# Fitting a nanobody to the helix and strand edge of a CHRD domain

How do you cover a tryptophan and its nonpolar neighbors while also satisfying the serines, histidines and carboxylates around them? That is the problem at this site on a CHRD domain-containing protein from Actinomadura. All structures and outcomes here are computed rather than measured, so real binding may differ.

Target: MPLRFDGLYAEQGQTYTSFLRFFPTGEGMSASVEHDLPLEETVVSVASWLLPDHPHASRGPYSVEGNVLSFDATSKEGMVEYLGVIAPHGMELCLHSHSHINGHRAYGVYRYQRLSAS

Starting nanobody: EVQLLESGGGEVQPGGSLRLSCAASGFTFSPYMMSWYRQAPGKQREWVSTIHYSGSTTYAESVKGRFTISRDNAKNTLYLQMSSLRAEDTAVYYCATLVLRKRGTNNVLAFYWGQGTLVTVKP

Modelled complex:
Amino acid sequence: MPLRFDGLYAEQGQTYTSFLRFFPTGEGMSASVEHDLPLEETVVSVASWLLPDHPHASRGPYSVEGNVLSFDATSKEGMVEYLGVIAPHGMELCLHSHSHINGHRAYGVYRYQRLSAS
Amino acid sequence: EVQLLESGGGEVQPGGSLRLSCAASGFTFSPYMMSWYRQAPGKQREWVSTIHYSGSTTYAESVKGRFTISRDNAKNTLYLQMSSLRAEDTAVYYCATLVLRKRGTNNVLAFYWGQGTLVTVKP
């Protein structure tokens, strides 16, 4: 089951929630958001930030080989590399991340959040 | 410092109209999306409408066809034209945005909120 394109993938941390969005074009995008609103409401707002032509969003190419996802997101501050697996039906991404901005490495589970037509 | 200041609230009869304004300062307005939220007494804050930097707009289902969001980038001002108002539209209305901010070594989006303006639709 391939990567889903009709929503966002969210990983809730203690201070921030990190979002990934993927497009059929082969481009992905990412953003982290300070906690404020409930997840459902935050997803709606972040989706307006994570659009392919946004001038300031972190973005880059992704590839999928089998169930393995590789994604590189670049911003003014530097690059974050993601590598891991797509769970059945594309409902979760289990990713290792490596930030070249600060050297941080983490493992996270990014859970699919469908965008409703509203 | 990011500042958002709403105005234009007041009392109206059912079926009436109001125009809300939100004056923005302390950030470069034009590349950011802007949103309206509202909070009725005893309820969670809910999303109303968003206008993207490109001019594209989206609306909550409960307000589609009755509310129109717009922006004037030259005046750093966001608007909400409300019509066909109903009692359930009674709420404090907030303008909001997500602004990219540096937090330590990370860039993160943070919500910024105005103080709110009260809209009362008489029963």
């Amino acid at each position: 089951m391939p990567l889903r394109f009709d929503g966002l993938y969210a990983e809730q941390g203690q201070t921030y929630t990190s979002f990934l969005r993927f497009f059929p074009t082969g481009e992905g995008m990412s953003a982290s958001v300070e906690h404020d609103l409930p997840l459902e409401e935050t997803v709606v707002s972040v989706a307006s930030w994570l659009l392919p032509d946004h001038p300031h969003a972190s973005r880059g190419p992704y590839s999928v080989e089998g169930n393995v996802l590789s994604f590189d997101a670049t911003s003014k501050e530097g690059m974050v590399e993601y590598l891991g697996v797509i769970a059945p039906h594309g409902m979760e991404l289990c990713l290792h991340s490596h930030s070249h901005i600060n050297g941080h490495r983490a493992y996270g589970v990014y859970r699919y959040q469908r965008l409703s037509a509203s | 410092e990011v500042q958002l200041l709403e105005s234009g609230g007041g009392e109206v009869q059912p079926g009436g109209s109001l125009r809300l304004s939100c004056a923005a300062s302390g950030f470069t307005f034009s590349p950011y999306m802007m949103s309206w939220y509202r909070q009725a007494p005893g309820k969670q804050r809910e999303w109303v409408s968003t206008i993207h930097y490109s001019g594209s707009t989206t609306y909550a289902e409960s307000v589609k066809g009755r509310f129109t969001i717009s922006r004037d980038n030259a005046k750093n001002t966001l608007y909400l034209q409300m019509s066909s108002l109903r009692a359930e539209d009674t709420a404090v209305y907030y303008c909001a945005t997500l602004v990219l901010r540096k937090r330590g070594t990370n860039n993160v989006l943070a919500f910024y909120w105005g103080q709110g303006t009260l809209v009362t639709v008489k029963p």

Numbering is sequential along each chain, without an antibody scheme. In the starting model, the nanobody lies across the target helix bearing Ser45, Ser48 and Trp49. CDR3 pairs with the target strand at Ser32 and Glu34, while CDR1 and CDR2 face the target loop from Asp53 to His56. Each step mutates the binder and is compared with the template, the best design so far.

## The helix and its flanks

Met33Thr + Val108Glu gives a predicted loss, so the start remains the template. There, Met33 in CDR1 rests on target Ser48, and Val108 in CDR3 lies against target Tyr16, Ser32 and Glu34. The variant cannot be placed reliably. A carboxylate beside Glu34 may be repelled, but the shorter side chain at 33 could also matter.

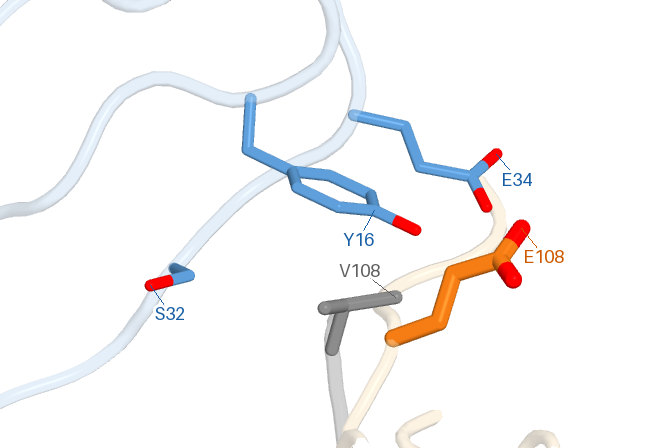
Val108Glu is overlaid on the earlier pose by target Tyr16, Ser32 and Glu34, with the old side chain gray, the new orange and target residues blue. Each close-up shows one of several predicted models, with close polar atoms joined by dashes; the discussion ignores those that don't recur across predictions.

Tyr53His, in CDR2, is a predicted loss and is dropped. The tyrosine covers target Asp53, His54 and Pro55 and hydrogen-bonds to the first two. Histidine may be too polar to replace that packing, though no dependable pose is available to check.

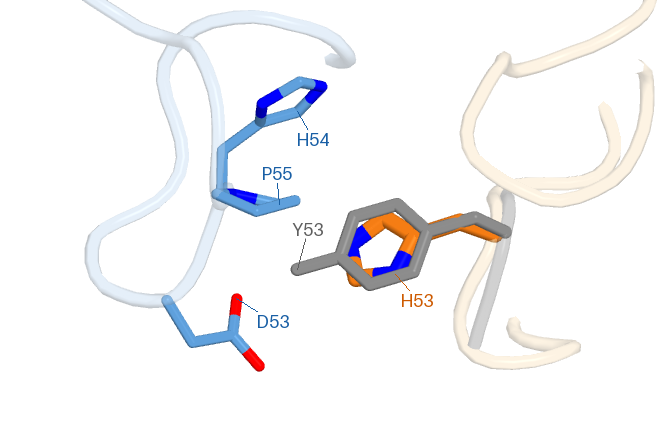
Tyr53His is superimposed on the earlier pose beside target Asp53, His54 and Pro55.

Tyr53Ile + Ala110Val brings a predicted loss and is set aside. Isoleucine lacks the hydroxyl that tyrosine offers the target loop, and valine enlarges a CDR3 residue that only grazes target Glu34. The variant's placement is too uncertain to reveal a cause.

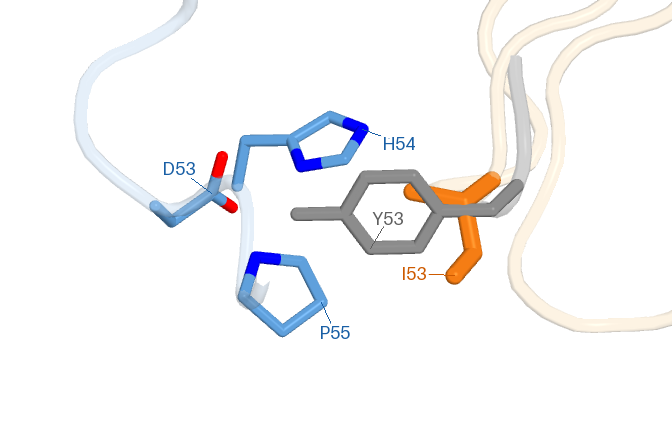
Tyr53Ile is laid onto the earlier pose near target Asp53, His54 and Pro55.

Pro31Glu yields a predicted gain and becomes the template. The CDR1 proline scarcely reaches target His54 and His56, whereas glutamate lies against His56 and hydrogen-bonds to it. A longer side chain ending in an acceptor probably suits that imidazole. Binder Arg103 also settles against target Glu34.

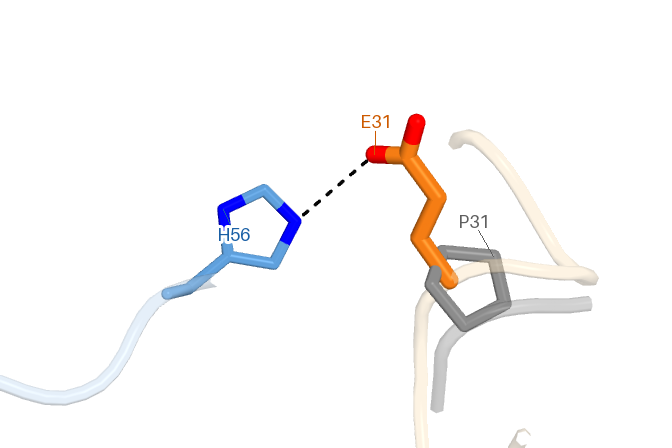
Pro31Glu is shown with target His56.

## CDR3 along the strand edge

Val108Ile leaves the prediction about level, and valine stays. Isoleucine keeps target Tyr16 and Glu34 but gives up Ser32. Elsewhere, binder Arg101 gains a salt bridge to target Glu34 while binder Trp47 leaves target Val44, among other shifts that may cancel out.

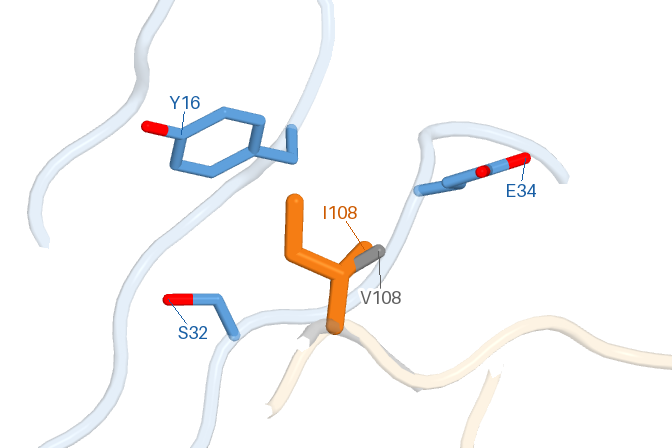
Val108Ile appears beside target Tyr16, Ser32 and Glu34.

With Lys102Arg + Leu109Val comes a predicted loss, and neither is kept. Lysine forms a salt bridge with target Glu77, but arginine, despite its matching charge, merely brushes target Tyr16. Valine preserves leucine's backbone pairing with the strand and its contacts with target Val33 and Trp49. The missing salt bridge is a plausible cause, although the mutations are not separated.

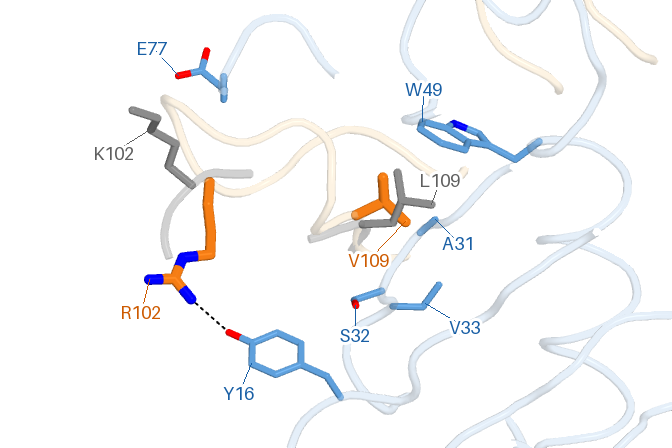
Leu109Val + Lys102Arg is drawn with target Tyr16, Val33, Trp49 and Glu77.

Leu98Tyr + Asn107Phe ends in a predicted loss, leaving the template unchanged. Leucine sits on target Ser45 and Val46, while tyrosine meets target Val33 and Trp49, and binder Leu100 and Phe111 lose their hold on those residues. The ring may be displacing its neighbors. Phenylalanine at 107 retains the contact with target Glu77 and adds Ile101.

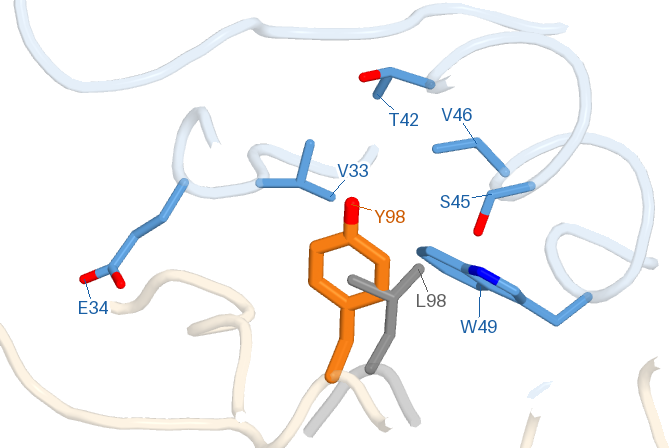
Leu98Tyr is seen among target Val33, Ser45, Val46 and Trp49.

## Around target Trp49 and the histidine loop

Tyr53Ile + Leu100Tyr produces a predicted gain, and both are carried forward. Isoleucine surrenders the hydrogen bonds to the target loop and touches only Pro55. In CDR3, Tyr100 keeps leucine's contacts with target Trp49 and His56 and adds a hydrogen bond to the His56 backbone. Binder Met33 and Leu98 now reach Trp49 too, so fuller coverage of the indole may outweigh the lost bonds.

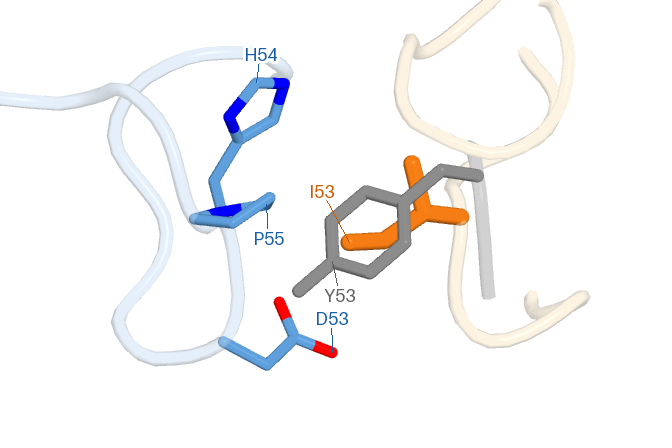
Tyr53Ile is shown against target Asp53, His54 and Pro55.

Glu31Asn + Leu109Met registers a predicted loss and is discarded. Glutamate's packing and hydrogen bond with target His56 give way to a backbone hydrogen bond alone. Methionine keeps the strand pairing and target Trp49 but misses Val33, and binder Tyr100 comes off Trp49. Either mutation could be responsible.

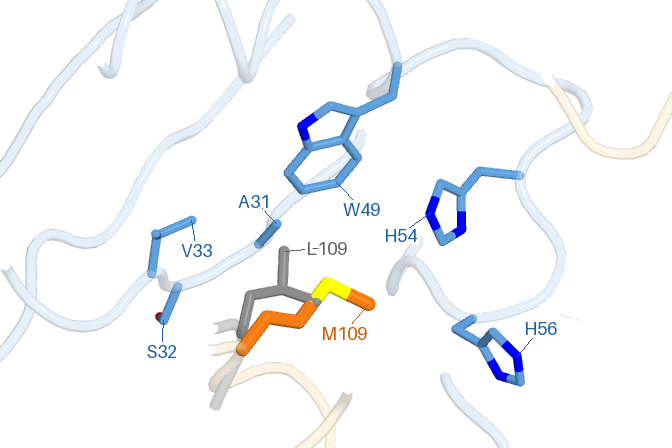
Leu109Met appears with target Ser32, Val33 and Trp49.

Met33Pro is a predicted gain and joins the template. Both side chains touch target Ser48 and Trp49, but proline exchanges Ser45 for His54, which binder Ile53 now also reaches. The compact ring seems to fit where helix meets loop, and it may stiffen CDR1.

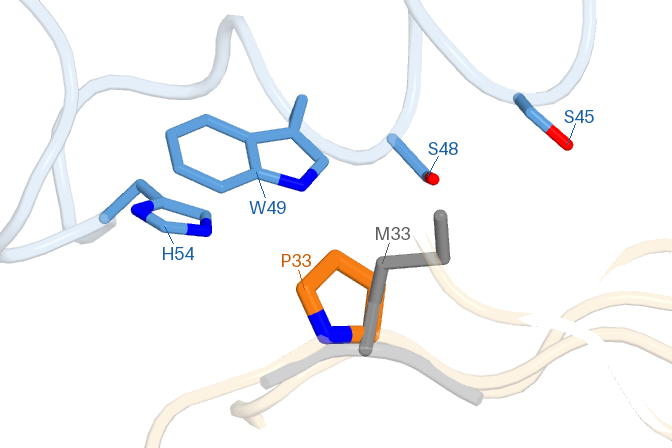
Met33Pro is drawn beside target Ser45, Ser48, Trp49 and His54.

For Leu98Ile + Leu109Arg, the result is a large predicted loss, and the template stands. Isoleucine still touches target Trp49 but loses the backbone hydrogen bond to it, along with target Ser45 and Val46. Arginine keeps the strand pairing and bonds to the backbone of target His56, yet abandons Val33. Branching near the backbone at 98 and charge in a nonpolar spot at 109 are both plausible costs.

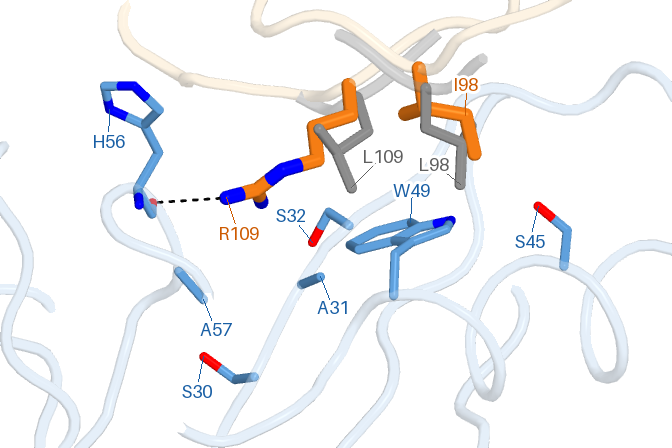
Leu109Arg + Leu98Ile is shown near target Ser32, Ser45, Trp49 and His56.

Tyr100Leu + Ala110Val delivers a predicted gain and is adopted. The restored leucine keeps target Trp49 and releases His56. Valine, like alanine, lies on target Glu34, and neighboring binder Leu109 picks up target Ala31. Valine's preference for extended backbones may help the strand pairing. The template now holds both Ile53 and Val110, the pair that loses on the starting design, so their effect evidently depends on context.

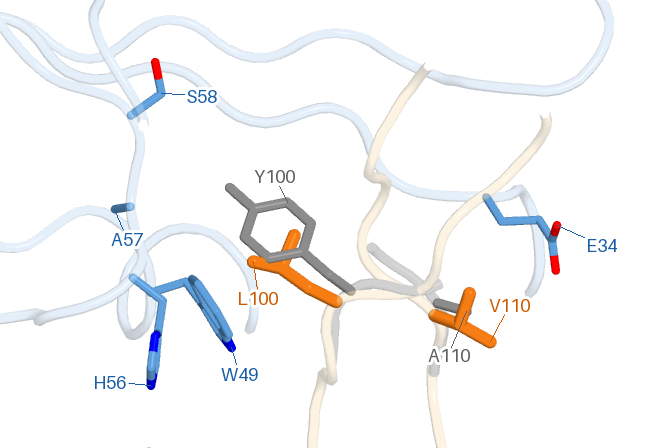
Tyr100Leu + Ala110Val is pictured with target Glu34, Trp49 and His56.

## The rim of the site

Asn107Thr makes essentially no predicted difference, so asparagine remains. This CDR3 asparagine touches and hydrogen-bonds to target Glu77, which threonine hardly reaches. That bond seems to be worth little, perhaps because water can replace it.

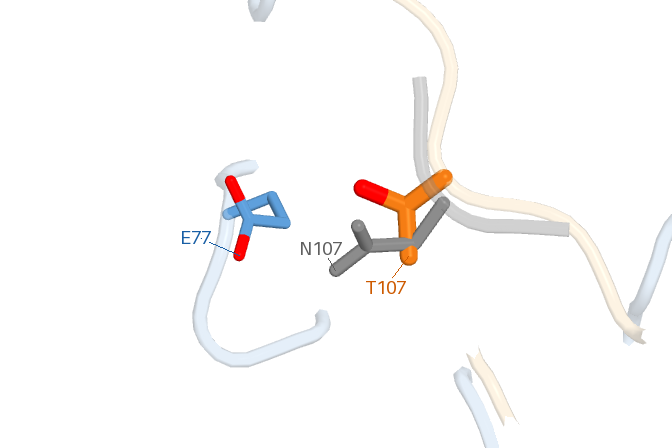
Asn107Thr is shown next to target Glu77.

Tyr32His + His52Thr returns a predicted gain and forms the new template. Position 32 in CDR1 leaves target Trp49 and has no consistent partner. In CDR2, threonine keeps target Leu51 but drops Ser48, while binder Thr58 gains target Ser118. These contacts do not readily explain the gain.

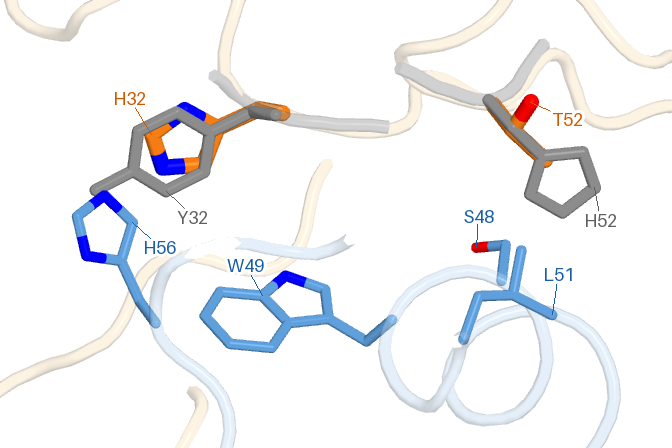
His52Thr + Tyr32His appears among target Ser48, Trp49, Leu51 and His56.

## The face of the helix

Glu31Arg + Pro33Tyr leads to a large predicted loss and is not retained. Arginine forfeits the hydrogen bond to target His56 and only skims Pro55. Tyrosine keeps target Ser48 and Trp49, bonds to the Ser48 backbone and trades His54 for Leu51. Meanwhile binder Thr52 loses target Leu51, and binder Ser35 loses its bond to target Ser45. Crowding, charge reversal or both may be at work.

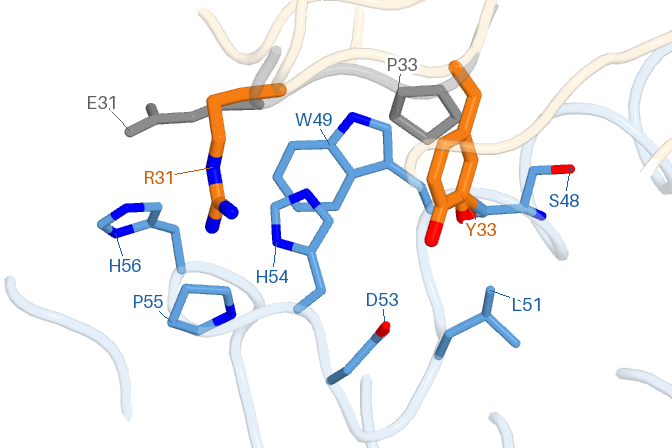
Pro33Tyr + Glu31Arg is drawn with target Ser48, Trp49, Leu51, Pro55 and His56.

Leu98Val + Phe111Leu shows a large predicted loss, so the template holds. Valine touches only target Trp49, missing Ser45 and Val46 as isoleucine and tyrosine do. The CDR3 phenylalanine spans target Asp36, Leu37, Thr42 and Ser45, whereas leucine offers just a backbone hydrogen bond to target Glu34. Shrinking both side chains probably leaves the helix poorly covered.

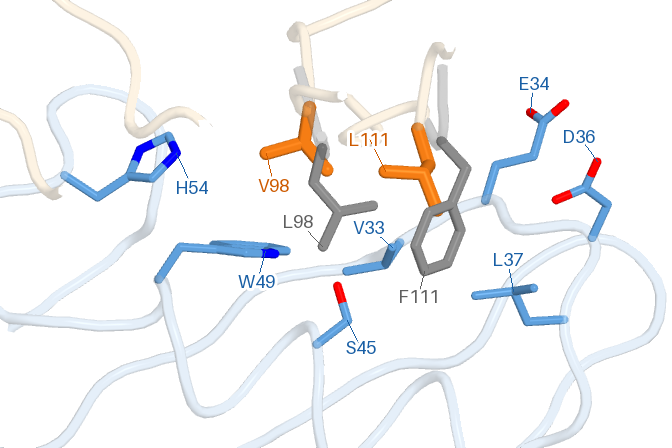
Phe111Leu + Leu98Val is seen with target Glu34, Asp36, Leu37, Ser45 and Trp49.

## The whole interface

The best design carries Pro31Glu + Tyr32His + Met33Pro + His52Thr + Tyr53Ile + Ala110Val. It represents a large predicted gain over the start, and its interface is modelled with confidence.

Final nanobody: EVQLLESGGGEVQPGGSLRLSCAASGFTFSEHPMSWYRQAPGKQREWVSTITISGSTTYAESVKGRFTISRDNAKNTLYLQMSSLRAEDTAVYYCATLVLRKRGTNNVLVFYWGQGTLVTVKP

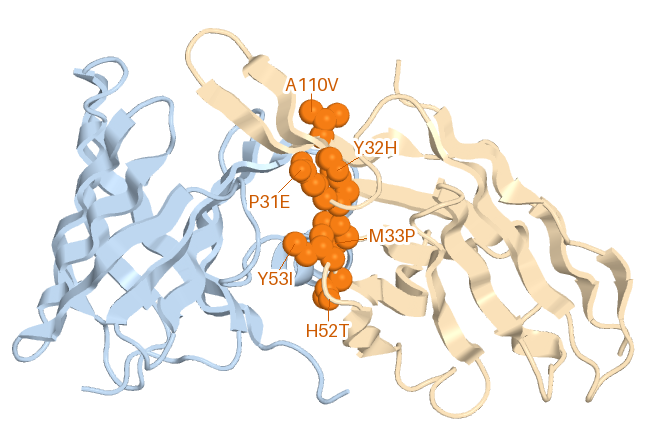
The final complex has the target in pale blue, the binder in pale orange and side chains that differ from the start as orange spheres.

The predictions favor a nonpolar cover for target Trp49, built from binder Pro33, Leu98, Leu100 and Leu109, with the Leu109 backbone paired to the target strand. Aromatic binder residues Tyr37, Phe111 and Trp113 gather on target Leu37. Around this core, the favored design matches binder Glu31 to target His56, binder Lys102 to target Glu77 and binder Arg103 to target Glu34.

The clearest evidence supports glutamate at binder position 31 and proline at 33, since each gives a predicted gain alone. Positions 107 and 108 tolerate the conservative swaps tried, while histidine at 53 is disfavored on the starting design. More tentatively, because these mutations come in pairs, the predictions argue against replacing binder Leu98, Leu109 or Phe111, putting an acid at 108, or combining a positive charge at 31 with a bulky ring at 33.